The target is a blue (type 1) copper domain-containing protein from Gemmatimonadota.

Target sequence: MTVGNNGQIVFISAHNSTANPAVDTVAVGGTVTWTWTNNLGVSHSVQSQGSTAFASSPIMSGSGQTYAVTFTAPGTYQYDCAVHGTAMTGTIVVR

Starting binder: SLPDITLEELIAEMAKANEPFQRNVARIDAAMAAGADDDDIDELERQLIAMGQQMGEMSQMHDELEAQQLQRKRGG

The predicted pose of the binder on its target:
């Protein structure tokens, strides 16, 4: 998962070629890692939203910083950015 | 190719695309809770990914059109 690629307001899943929303699937017990990539100092977070909650990241701006969550329960987990709101979104399908 | 569309119109189209996306998210949740067959859930996931790809194209168009609009204001 890519956060903020080249200063953009975006979440990207290269795996599924999706962005805003980034759409990705992991097995139950799988770990999703978000990486702040060439962020040019722009602040982003992974903020849990929707009916199925997970632990939100702090706001970060440093390129190469990461945030990881291990999903132990099946479900869909939606998120946005606490700084940019719904201008950048993603969805994790855990099954 | 970029259509001749305003930023306001594109934002409205992106919001309209989000409705079926969210409906499909809910369908996946319901299917998993009901113990649906893996093939049925796989299909819903493929549909969700396809919707995400289409919405991502709109998001890129928005960024390009916004950049063009700012350039026009400075050039005027």
């Amino acid at each position: 998962m890519t956060v903020g690629n080249n200063g953009q307001i975006v979440f990207i899943s290269a795996h599924n070629s999706t962005a805003n929303p980034a759409v990705d699937t992991v097995a139950v017990g799988g770990t999703v890692t978000w990486t702040w990539t060439n962020n040019l100092g722009v602040s982003h977070s992974v903020q849990s939203q929707g009916s199925t909650a997970f632990a939100s990241s702090p706001i970060m701006s440093g390129s190469g910083q990461t945030y990881a969550v291990t999903f132990t329960a099946p479900g869909t987990y939606q998120y946005d950015c606490a700084v940019h709101g719904t201008a950048m979104t993603g969805t994790i399908v855990v099954r | 190719s970029l259509p001749d569309i305003t930023l306001e119109e594109l934002i409205a189209e992106m919001a309209k695309a989000n409705e079926p996306f969210q409906r499909n998210v809910a369908r996946i949740d319901a299917a998993m809770a009901a113990g649906a067959d893996d093939d049925d859930i796989d299909e819903l996931e493929r549909q969700l990914i396809a919707m995400g790809q289409q919405m991502g194209e709109m998001s890129q168009m928005h960024d390009e059109l916004e950049a063009q609009q700012l350039q026009r204001k400075r050039g005027g």

All structures and binding outcomes here are computed, and none comes from an experiment.

The starting binder is our first parent sequence. Its G52 and G56, in helix 2, lightly brush the target, G52 near T18, A19, P21 and V23, and G56 near A19 and N20. What do G52->R and G56->N do?

Prediction: Computed binding goes down sharply, and no reliable pose emerges. Glycine lets a helix approach closely, so added side chains probably collide with the target.

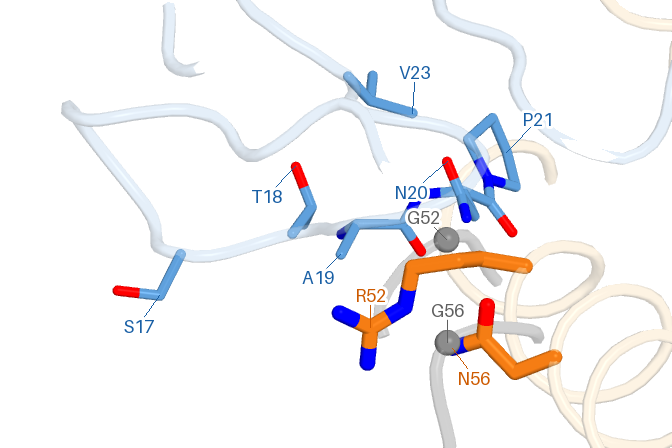
G52->R and G56->N near target T18, A19, N20 and P21, with old side chains gray, new ones orange and target residues blue. Dashes in these pictures mark polar contacts in a single prediction; the text follows the consensus of the predictions, so the two can differ.

Binder Q22, in helix 1, hydrogen-bonds to target Q78, while D38, in helix 2, forms a salt bridge with target R95. What about Q22->T, D38->E and G52->T?

Prediction: The variant scores below the parent sequence. T52 rests against target T18, P21 and V23, but T22 loses its partner, E38 trades the salt bridge for a backbone hydrogen bond, and binder M32 leaves target R95. These losses may outweigh the added packing.

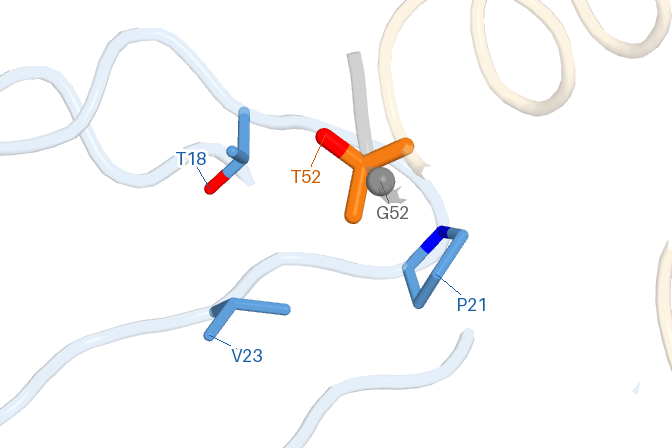
G52->T beside target T18, P21 and V23.

In helix 2, L48 packs against target V23, and Q53 hydrogen-bonds to the backbone of target N16. How do L48->Y and Q53->S fare?

Prediction: Computed binding falls steeply, leaving the pose uncertain. Tyrosine may crowd the leucine's site, and serine has little reach.

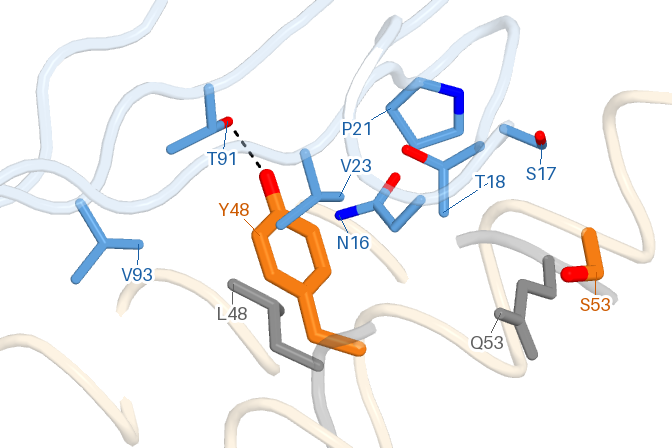
L48->Y and Q53->S with target N16, S17 and V23.

The next step combines Q22->V and L48->W at the contacts with target Q78 and V23. What follows?

Prediction: This pair scores far below the parent sequence, with no convincing pose. Valine's side chain cannot hydrogen-bond, and another large ring at 48 may not fit.

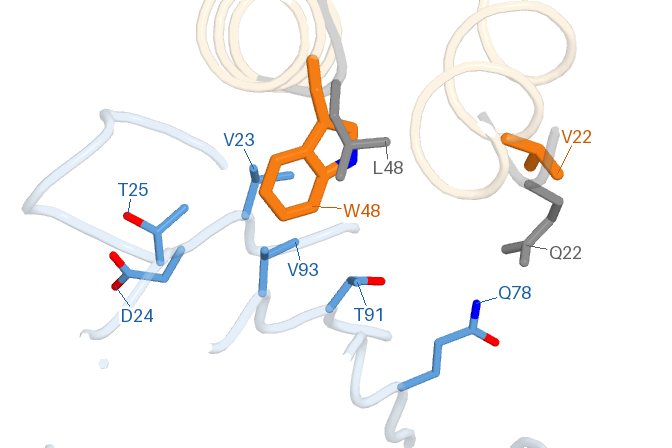
L48->W and Q22->V near target V23 and Q78.

Binder F21, in helix 1, lies on target P21 and V23. I41 leans on target R95, Q53 binds target N16, and the binder's G75 has no lasting contact. What of F21->Y, I41->L, Q53->K and G75->Q?

Prediction: Computed binding goes up, and this becomes the parent sequence. Y21 keeps the ring's packing and adds a hydrogen bond to target T91. L41 still meets target R95, K53 shifts to target S17 and T18, and Q75 stays free. The new hydroxyl plausibly helps, though no variant isolates it.

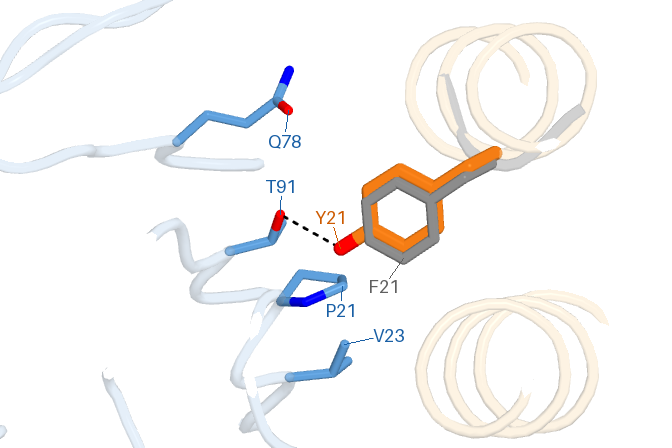
F21->Y among target P21, V23 and T91.

Binder E45, in helix 2, packs against target T25, V93 and R95, with a hydrogen bond to T25 and a salt bridge to R95. The binder's terminal G76 has no steady partner. Where do E45->I and G76->Q lead?

Prediction: The variant scores above the parent sequence and replaces it. I45 packs against the same residues without the polar bonds, binder M32 gains target P74, and Q76 stays free. A nonpolar side chain may suit the patch around V93 better than a partly buried charge.

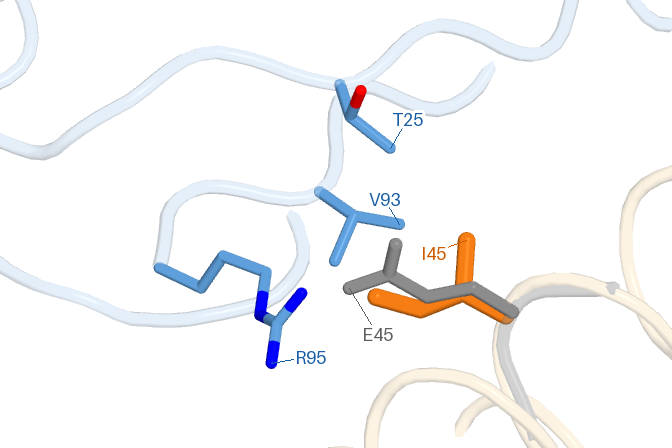
E45->I facing target T25, V93 and R95.

In helix 1, D29 hydrogen-bonds to target T76 and its backbone, and M32 covers target P74, G75 and R95. Suppose D29->K and M32->W join I45->L and G56->H, which face target V93 and A19. What happens?

Prediction: Computed binding drops heavily, and the binder finds no dependable placement. Lysine cannot accept hydrogen bonds as aspartate does, and the new rings may clash, but the causes cannot be separated.

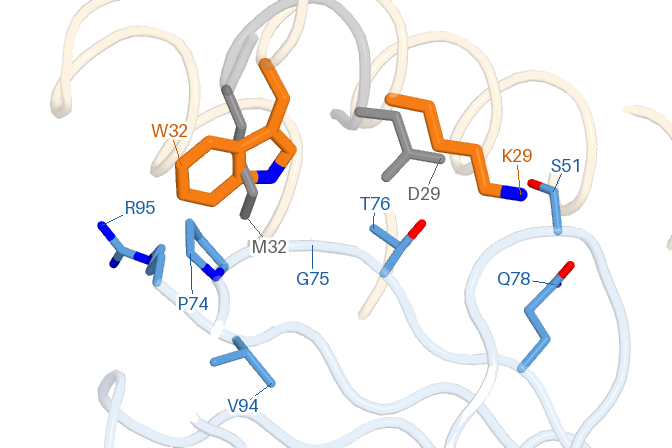
M32->W and D29->K near target P74, G75, T76 and R95.

Binder V25, in helix 1, touches target T76 and Q78, while D42, in helix 2, forms a salt bridge with target R95. How do V25->Y, D29->H, M32->T and D42->Q turn out?

Prediction: They score far below the parent sequence, and the pose is unresolved. Disturbing the grip around target T76 while removing a partner charge for R95 is probably too much.

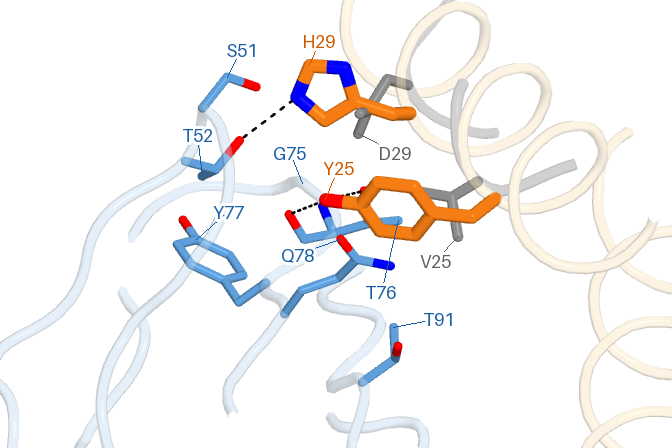
V25->Y and D29->H near target G75, T76 and Q78.

Binder S59, in helix 2, grazes target N20, while Y21 and L48 share target V23. What comes of Y21->W, L48->Y and S59->D?

Prediction: Computed binding goes down a long way. W21 loses the bond to target T91, which Y48 picks up along with packing on T91 and V93. D59 only skims the target. Meanwhile, binder D38 loses a backbone hydrogen bond to target R95, I45 leaves target T25, and K53 leaves target S17. The larger rings may displace helix 2.

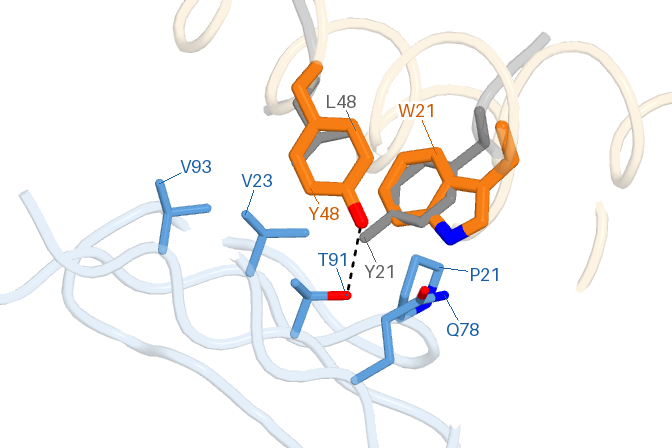
Y21->W and L48->Y around target P21, V23, T91 and V93.

Binder I49, in helix 2, sits against target N16 and V23. What if I49->F accompanies Q22->Y and D42->V, at the bonds to target Q78 and R95?

Prediction: The result scores far below the parent sequence. F49 keeps its partners, but Y22 and V42 hardly reach theirs, and binder D38, I45 and K53 suffer the same losses as in the previous step. The missing polar anchors are a likely cause.

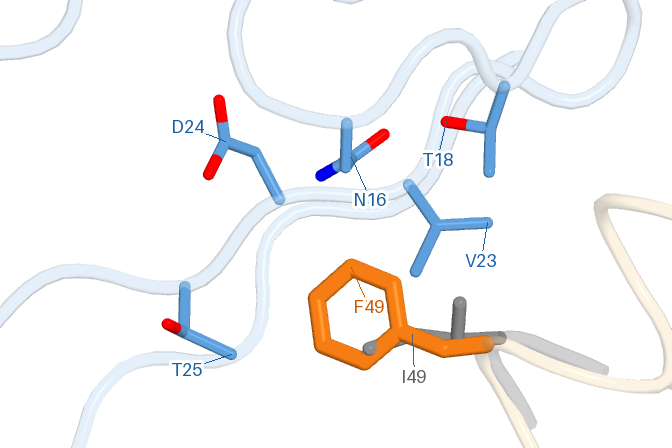
I49->F near target N16 and V23.

In helix 2, M55 rests on target P21, and D63 makes no lasting contact. What do M55->K and D63->L bring?

Prediction: Computed binding goes down. K55 still touches target P21 and L63 stays free, so the contacts offer no explanation. A charge may suit the proline ring less well than methionine does.

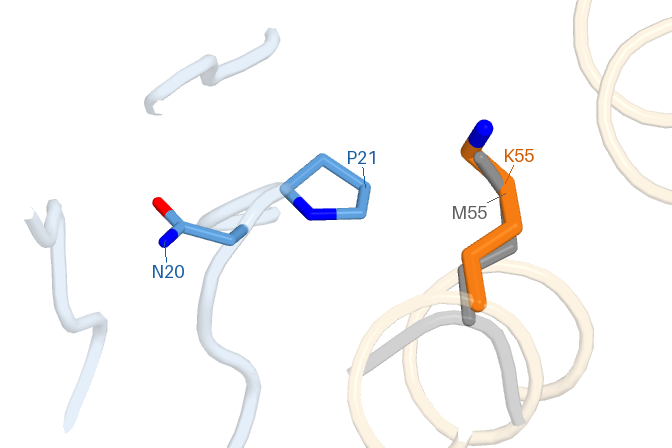
M55->K beside target N20 and P21.

Consider Y21->H, D29->E, D42->N and S59->E, whose partners include target T91, T76, R95 and N20, respectively. How does this step go?

Prediction: It scores far below the parent sequence. H21 keeps its hydrogen bond but loses target V23, E29 loses the backbone bond to target T76, and N42 offers target R95 only a hydrogen bond. E59 binds target N20, and other contacts come and go. The gains apparently cannot make up for weakened anchors.

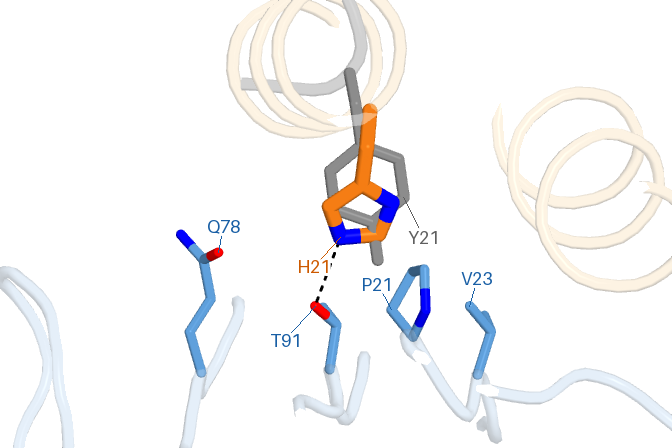
Y21->H with target P21, V23 and T91.

Binder P3, in a loop, and D40, in helix 2, have no steady target contact, and S59 just reaches target N20. What about P3->F, D40->E and S59->A?

Prediction: Computed binding goes up, giving a new parent sequence. The contacts at these positions are unchanged and do not explain it. Alanine and glutamate favor helices, which might steady helix 2.

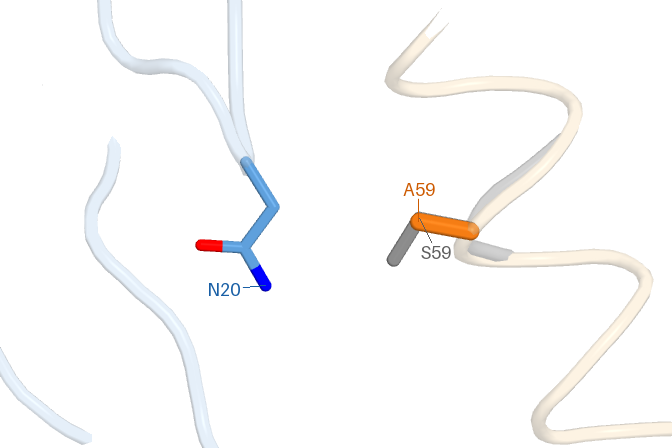
S59->A near target N20.

Neither the binder's N18, in helix 1, nor D63 holds on to the target. What follows from N18->D and D63->L?

Prediction: The pair scores below the parent sequence. Neither new residue engages the target, so the cause is unclear. Both variants carrying D63->L lose ground, perhaps because leucine is left exposed.

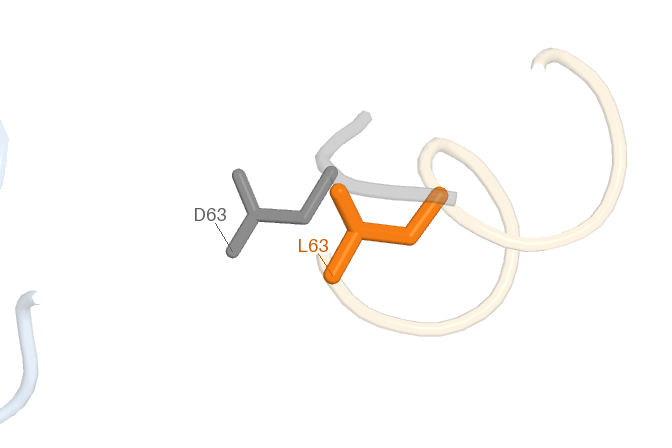
D63->L, with no target residue close enough to draw.

Y21, Q22 and D42 bond to target T91, Q78 and R95, and G52 lies close to target A19. How do Y21->L, Q22->L, D42->W and G52->M fare?

Prediction: Computed binding plunges, and no trustworthy pose remains. These mutations remove polar anchors and probably crowd the close approach at 52.

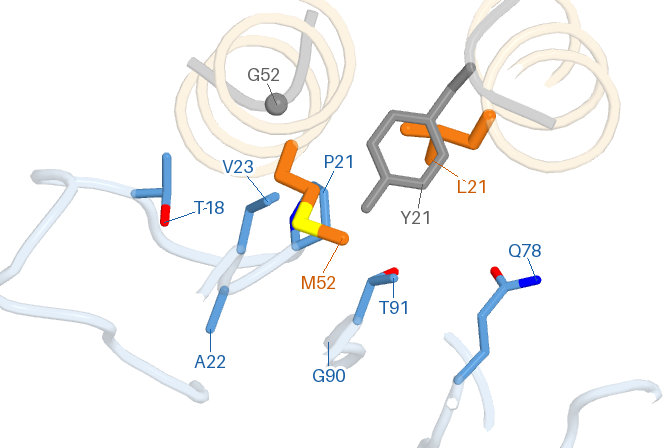
Y21->L and G52->M, laid onto the parent pose, near target T18, P21, V23 and T91.

Binder I28, in helix 1, packs against target T76. What happens when I28->K joins Q22->M, D42->N and G52->I, at the sites facing target Q78, R95 and A19?

Prediction: The variant scores far below the parent sequence, without a settled pose. Lost polar bonds, bulk at 52 and a charge at a packing position could all contribute.

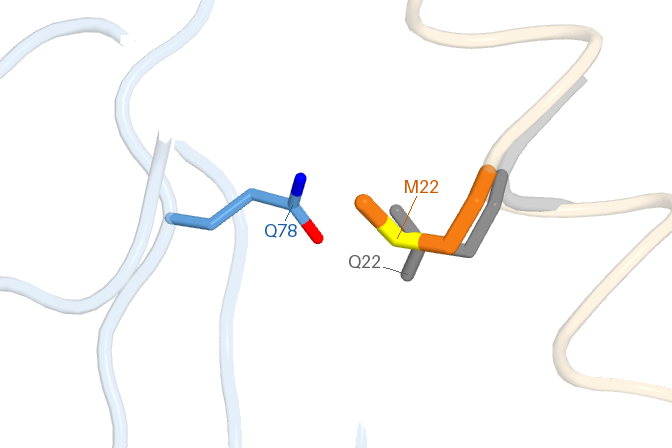
Q22->M, laid onto the parent pose, beside target Q78.

The best design carries P3->F, F21->Y, D40->E, I41->L, E45->I, Q53->K, S59->A, G75->Q and G76->Q. Its computed binding is far above the start's, with a confidently modelled interface.

Final binder: SLFDITLEELIAEMAKANEPYQRNVARIDAAMAAGADDDELDELIRQLIAMGKQMGEMAQMHDELEAQQLQRKRQQ

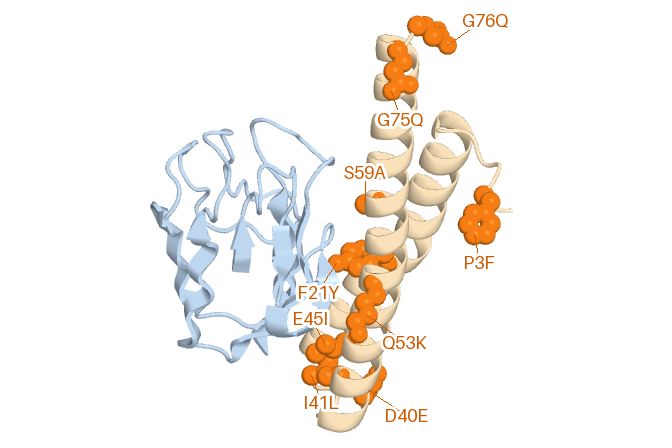
The final complex, with the target pale blue, the binder pale orange and side chains that differ from the start as orange spheres.

So what does this target want? On helix 1, the predictions favor tyrosine at 21 for target P21, V23 and T91, glutamine at 22 for target Q78, and aspartate at 29 for target T76. Nonpolar V25, I28 and M32 pack around the target's P74 to Q78.

On helix 2, they favor aspartates at 38 and 42 for target R95, and aliphatic I45, L48 and I49 over the patch around target V23 and V93. K53 lies against target S17 and T18, M55 covers target P21, and positions 52, 56 and 59 stay small.

The predictions argue against aromatic rings at 48, replacing the glycines at 52 and 56, and giving up Q22, D29 or D42. Since mutations always come in groups here, these preferences are inferences from recurring patterns.